# Interface mutations in a minibinder against a DNA alkylation repair protein

The target is a DNA alkylation repair protein.

Target sequence: MPLDEIEKLLEQDIHEARAGAVKIMALQAQKKKTTEDRRRELYELYLRRHDRINNWDLVDLGAGRVVGGWLMDKPRDPLYDLARSENMWERRTAIVATSAFIREGQLDDTFAIAEILLHDKEDLIHKAVGGWVRDAGRSSRERLLAFLDEHAATMPRTALRYAIEHLGKEQRAYYLRLRDSVSPK

Starting binder sequence: SNDLRLIRLRDLVPDAKYFRNGYLVIWRGKLVGFVRVEDGKFKEVLEDIEDEDEKRRVIEEVKRRLGL

The predicted pose of the binder on its target:
């Protein structure tokens, strides 16, 4: 598939056109026969045109397969650069891309990036952080509980509610009661 | 049922050569991939439909709507 035509779809104002472009990129990146050069080109296109990948569902369509899939066997430094970006959609890409690693049982980057983003100003980052920490917790409840033991008292409530959704009633109540006690009155 | 939507790619990118004969496939409210007709041959990229019977039904309905 020609990258220039995929990029023309990304330039469209119509949401379904941009979603189609990102979906095509993700499907191509996931195919076993796709060359390493082609996966690199898709990864680079995704990052270069992040100005057009500018809402949560576009990020969620592509970040795992296009970005996470490319970085699976490579240094993860680019995700940490994205996590510190001024562009909130690049920050969301950083945490969503780790979904590819979770599927392979690799949880370290999910929790590390979640820490970087934990007190982000944007609600849609809180939701993404909480959701992916929750998903990593399906692979290791112990890692989730360790993260919550350290952060639940101070983390944003939206991220906490998302992170604890699948815990039992008693554990959810416990972490909710750990609210910030800096100002008890 | 009416679970299938097709978006004709030439309506979105009129100067495109590769996508001119292609369609985005929305199945049961989800974007599942795309199809194209190239040199009289039907080609599909629908790997997100994991169930083989469901994928076959989608392909049959797409072909019917395209007159194939």
């Amino acid at each position: 598939m020609p990258l220039d035509e995929i990029e023309k779809l990304l330039e469209q104002d119509i949401h379904e056109a941009r979603a189609g472009a990102v979906k095509i990129m993700a499907l191509q990146a996931q195919k076993k026969k796709t060359t390493e050069d082609r996966r690199r080109e898709l990864y680079e296109l995704y990052l270069r045109r992040h100005d057009r990948i500018n809402n949560w569902d576009l990020v969620d369509l592509g970040a795992g397969r296009v970005v996470g899939g490319w970085l699976m066997d490579k240094p993860r430094d680019p995700l940490y650069d994205l996590a510190r970006s001024e562009n909130m959609w690049e920050r969301r890409t950083a945490i969503v891309a780790t979904s590819a690693f979770i599927r392979e049982g690799q949880l370290d980057d999910t929790f590390a990036i979640a820490e970087i983003l934990l007190h982000d100003k944007e609600d849609l980052i809180h939701k993404a952080v909480g959701g992916w920490v929750r998903d990593a917790g399906r692979s290791s409840r112990e890692r989730l509980l360790a993260f919550l033991d350290e952060h639940a008292a101070t983390m944003p409530r939206t991220a906490l509610r998302y992170a604890i959704e699948h815990l039992g009633k008693e554990q959810r109540a416990y972490y909710l009661r750990l609210r910030d006690s800096v100002s008890p009155k | 049922s009416n679970d299938l939507r097709l978006i004709r790619l030439r309506d979105l990118v009129p100067d495109a050569k590769y996508f001119r004969n292609g369609y985005l496939v929305i199945w049961r409210g989800k974007l599942v991939g795309f199809v194209r007709v190239e040199d009289g041959k039907f080609k599909e990229v629908l790997e997100d439909i994991e169930d083989e019977d469901e994928k076959r039904r989608v392909i049959e309905e797409v072909k019917r709507r395209l007159g194939l």

All structures and binding outcomes described here are computed predictions, and none comes from an assay.

## The target's N-terminal helices

The first design carries F19Y, at a binder loop phenylalanine that rests against target Met1, Glu5, Ile6 and Ile24 and forms a backbone hydrogen bond to Glu5. With this mutation, the binder is predicted to be far weaker than the running best, here the starting design. No reliable bound arrangement emerges. The added hydroxyl may be hard to accommodate on this largely nonpolar patch, and Phe19 stays.

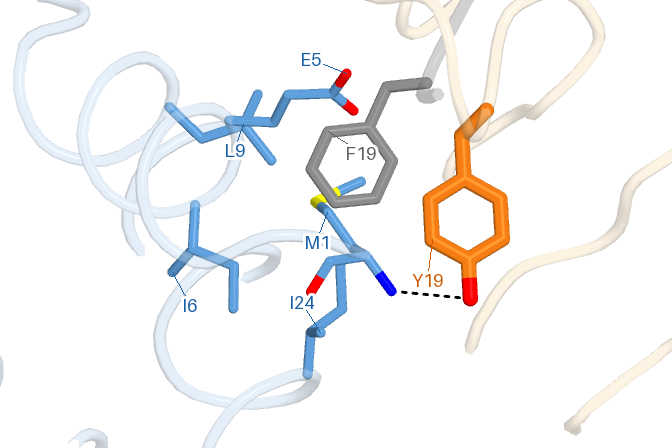
F19Y, with the old side chain in gray, the new one in orange, and target Met1, Glu5, Ile6, Leu9 and Ile24 in blue. These views use one predicted model apiece and draw its polar contacts as dashes; the text follows the consensus of the predictions, so the two can differ.

R5H replaces an arginine on the binder's first strand that forms a salt bridge with target Glu16. It would seem that the mutation leaves predicted affinity lower. His5 makes no lasting contact, and binder Leu31 loses its backbone hydrogen bond to target Lys23. Histidine, shorter and mostly uncharged, is probably a poor partner for the glutamate, and Arg5 is kept.

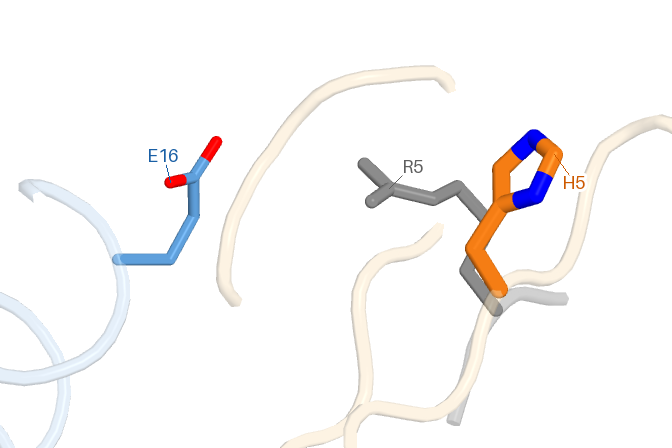
R5H beside target Glu16.

D15V changes a binder loop aspartate that pairs with target Lys8. If the binder is given this mutation, it is expected to bind much worse. The variant cannot be placed on the target with confidence, so the cause is uncertain. Valine removes the charge pair, and its branched side chain may also distort the loop. Asp15 remains.

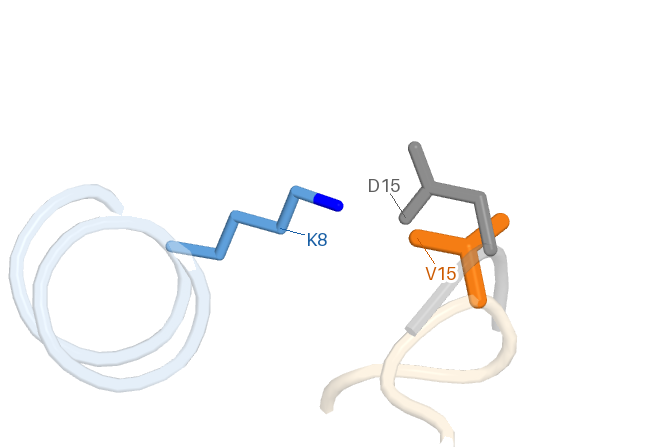
D15V beside target Lys8.

## The patch around target Gln12 and Ile14

L12F alters a binder loop leucine lying against target Leu9 and Ala17. The computed affinity of this variant, set against the running best, comes out ahead. Phe12 keeps those contacts, reaches target Gln12 and Ile14, and adds a backbone hydrogen bond to Gln12, although binder Ala16 leaves target Glu5. The ring appears to cover the patch more fully than leucine does. This design becomes the running best.

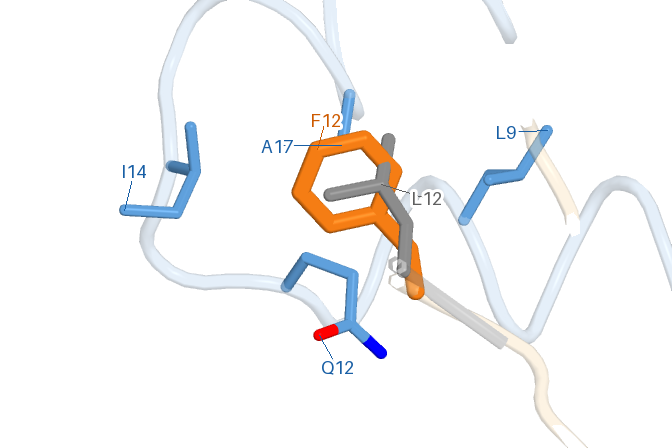
L12F with target Leu9, Gln12, Ile14 and Ala17.

The next design puts valine in place of that ring, which spans target Leu9, Gln12, Ile14 and Ala17. With F12V, the binder ends up binding worse in the prediction. Val12 touches only Gln12, without the hydrogen bond, and the bond from binder Leu31 to target Lys23 also goes. Binder Ala16 returns to target Glu5, but this apparently cannot offset valine's short reach. Phe12 is carried forward.

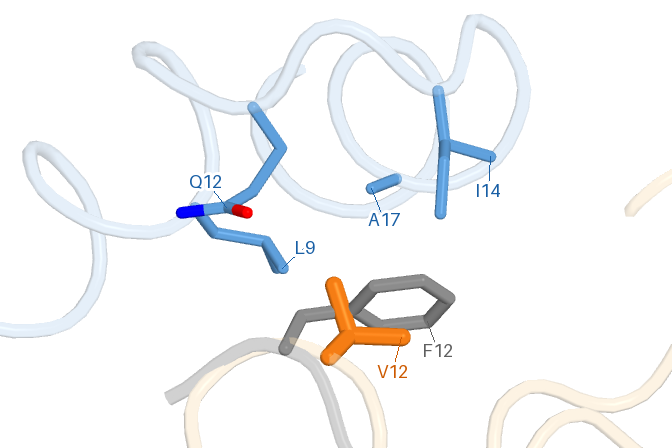
F12V with target Leu9, Gln12, Ile14 and Ala17.

## The surface around target Gly20 and Glu5

L24F changes a leucine on the binder's second strand that sits over Gly20 in a target helix. Carrying L24F, the binder is predicted to be much weaker than the running best. Phe24 touches target Ile24 as well as Gly20, but binder Leu9 parts from target Leu9. Glycine lets a partner approach the helix closely, and a bulkier residue here may prop the surfaces apart. Leu24 is retained.

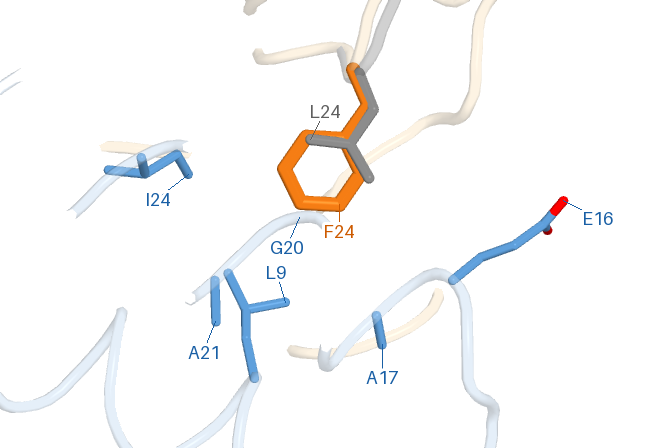
L24F with target Leu9, Glu16, Ala17, Gly20, Ala21 and Ile24.

Y18D replaces a binder loop tyrosine that covers target Met1 and Pro2 and makes a backbone hydrogen bond to Glu5. The mutation appears to leave modelled affinity far lower. With no dependable structure for the complex, the new contacts are unknown. Aspartate plausibly suffers both from lacking the ring and from bringing negative charge near target Glu5. Tyr18 stays.

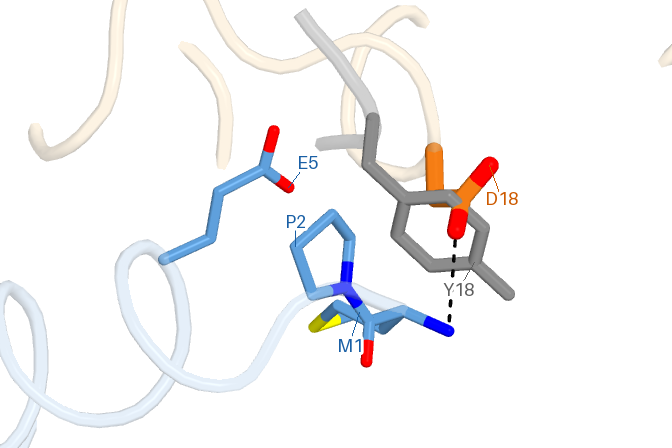
Y18D with target Met1, Pro2 and Glu5.

F19G removes the binder side chain that, in the running best, contacts target Met1, Glu5, Ile6, Leu9 and Ile24. Given this mutation, the binder is expected to bind the target far worse. Gly19 keeps only the backbone hydrogen bond to Glu5. Binder Ala16 gains contact with that glutamate, while binder Leu31 and Asp48 lose their bonds to target Lys23 and Arg65, respectively. Lost nonpolar packing and a more flexible loop are the likely causes. Phe19 is kept.

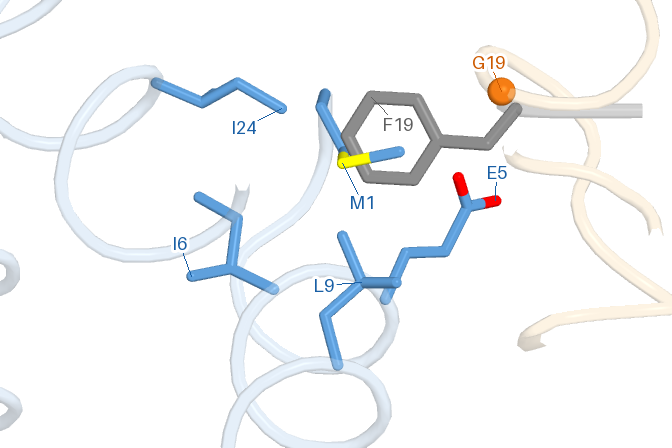
F19G with target Met1, Glu5, Ile6, Leu9 and Ile24.

L24Y substitutes tyrosine for the binder leucine over target Gly20. Set against the running best, this variant's predicted affinity comes out behind. Tyr24 touches target Leu9, Ala17, Gly20 and Ile24 and hydrogen-bonds to the backbone of Ala17 and Ala21, so the contacts alone do not explain the loss. An aromatic ring may simply be too large here, with the hydroxyl's bonds softening the penalty seen for phenylalanine. Leu24 remains.

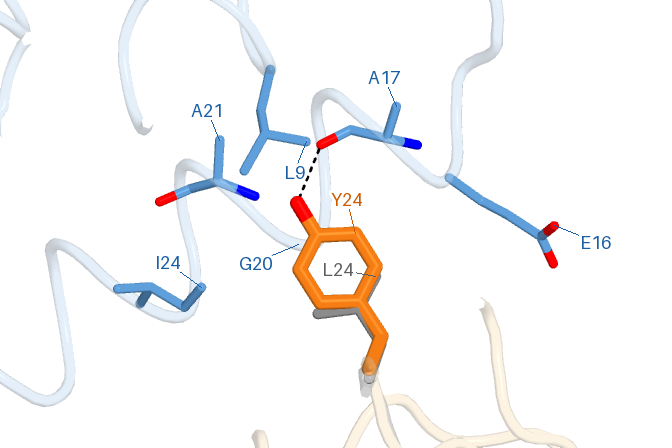
L24Y with target Leu9, Glu16, Ala17, Gly20, Ala21 and Ile24.

## The charged patches

E47D shortens a glutamate on the binder's fourth strand that has no consistent contact with the target. With this mutation, the binder ends up with better predicted binding. Asp47 forms a salt bridge with target Lys31, perhaps because the shorter, less mobile side chain holds its carboxylate nearer the lysine. E47D joins L12F in the running best.

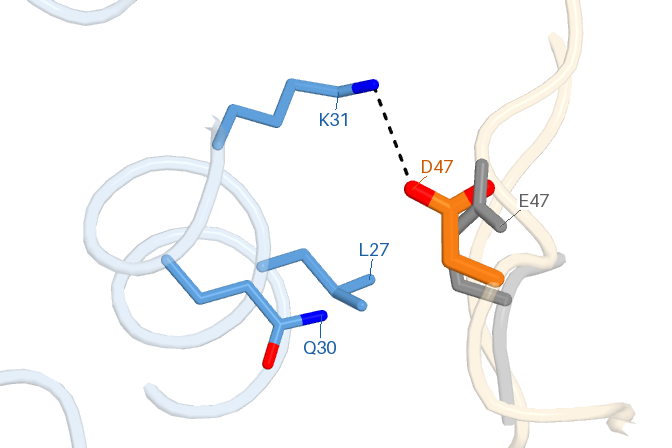
E47D with target Leu27, Gln30 and Lys31.

R5E reverses the charge of the binder arginine paired with target Glu16. Carrying R5E, the design is computed to be a weaker binder than the running best. Glu5 of the binder finds no stable partner on the target. As with histidine, the missing salt bridge is the simplest explanation, and Arg5 is retained.

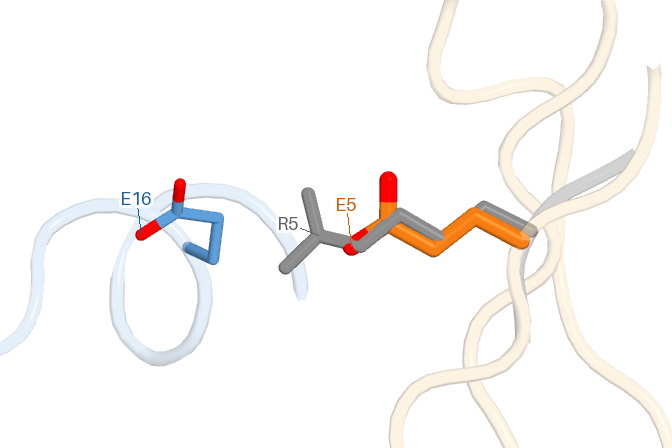
R5E beside target Glu16.

D48K changes a binder loop aspartate that forms salt bridges with target Lys23 and Arg65. It would seem that D48K leaves predicted affinity much lower. Lys48 lies close to both positive residues, and binder Leu31 loses its hydrogen bond to Lys23. Binder Asp47 takes over the salt bridges and touches target Leu27, but repulsion probably outweighs this compensation. Asp48 stays.

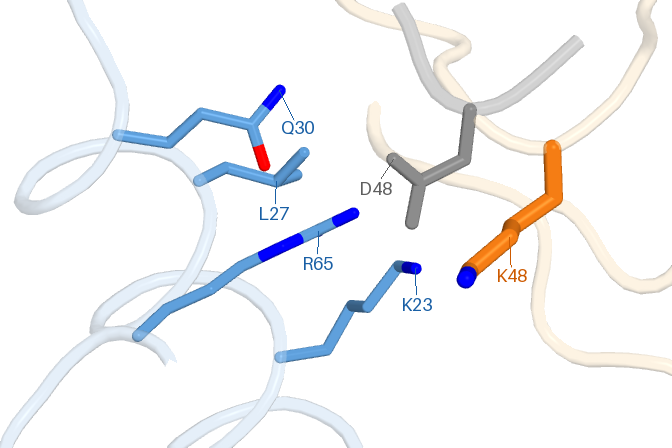
D48K with target Lys23, Leu27, Gln30 and Arg65.

L46E replaces a leucine on the binder's fourth strand that makes no sustained contact with the target. If the binder is given L46E, it is expected to bind better. Glu46 lies along target Leu27 and Lys31 and forms a salt bridge with the lysine. Leu27 also gains contact with binder Asp48 while losing binder Val45. Glutamate seems to suit this mixed surface, offering methylene groups to the leucine and a charge to the lysine. The running best takes on this mutation.

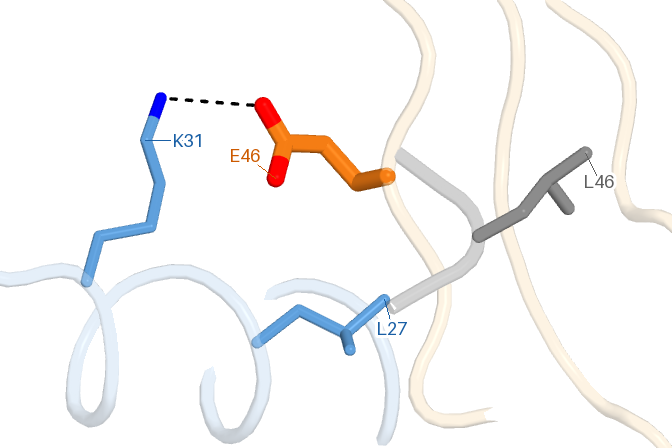
L46E with target Leu27 and Lys31.

## The binder loop at the target's N terminus

Y18N exchanges the binder tyrosine that lies on target Met1 and Pro2 and bonds through the backbone to Glu5. The modelled affinity of the variant comes out behind that of the running best. Asn18 preserves these interactions and adds packing and a further hydrogen bond with Glu5, while binder Val13 and Phe34 pick up target Gln12 and Met1, respectively. However, binder Phe12 and Phe19 lose their backbone hydrogen bonds, and Phe19 leaves target Ile6. The tyrosine may therefore help seat the whole loop, and it is kept.

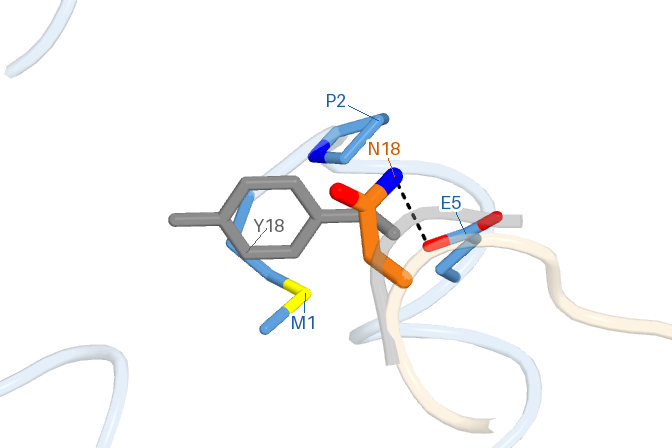
Y18N with target Met1, Pro2 and Glu5.

F19Y is now made in the current running best, where binder Phe19 contacts target Glu5, Ile6, Leu9 and Ile24. In this setting, the binder ends up with worse predicted binding. Tyr19 keeps the backbone bond to Glu5 but touches only that residue and target Met1, and binder Phe12 loses its hydrogen bond to target Gln12. The hydroxyl probably keeps the ring out of the hydrophobic patch. Phe19 remains.

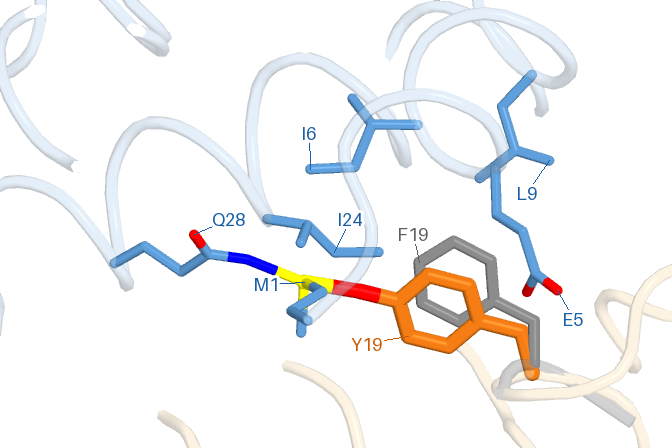
F19Y with target Met1, Glu5, Ile6, Leu9, Ile24 and Gln28.

## The interface as a whole

The best design overall combines L12F, L46E and E47D. It is predicted to bind far better than the starting design, and its interface is modelled with confidence.

Final binder sequence: SNDLRLIRLRDFVPDAKYFRNGYLVIWRGKLVGFVRVEDGKFKEVEDDIEDEDEKRRVIEEVKRRLGL

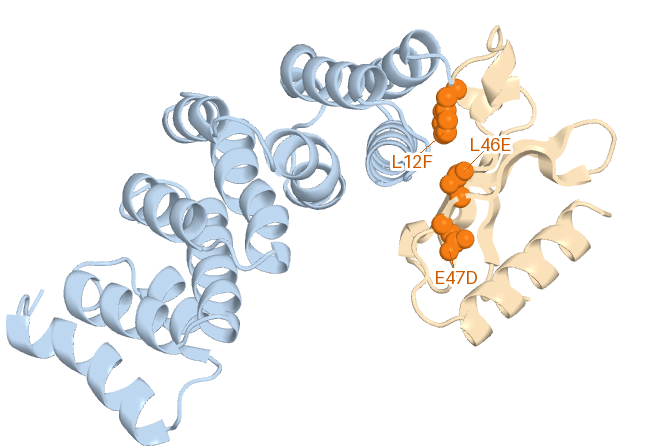
The final complex, with the target in pale blue, the binder in pale orange, and the side chains that differ from the start as orange spheres.

The predictions favor aromatic residues in the binder's loop: Phe12 across target Leu9, Gln12, Ile14 and Ala17, Tyr18 on Met1 and Pro2, and Phe19 against Ile6, Leu9 and Ile24. Backbone hydrogen bonds to target Glu5 and Gln12 accompany this packing. The smaller residues tried at these positions are disfavored, as is tyrosine at 19. Over target Gly20, by contrast, binder Leu24 is preferred to either ring tried, even though the rings touch more of the target.

The predictions also favor complementary charges, with binder Arg5 facing target Glu16, Asp48 facing Lys23 and Arg65, and Glu46 facing Lys31. Aspartate is preferred to valine at binder position 15 and to glutamate at 47, although neither aspartate holds a steady contact in the final model. Losing the positive charge at binder position 5, or introducing one at 48, is expected to weaken binding.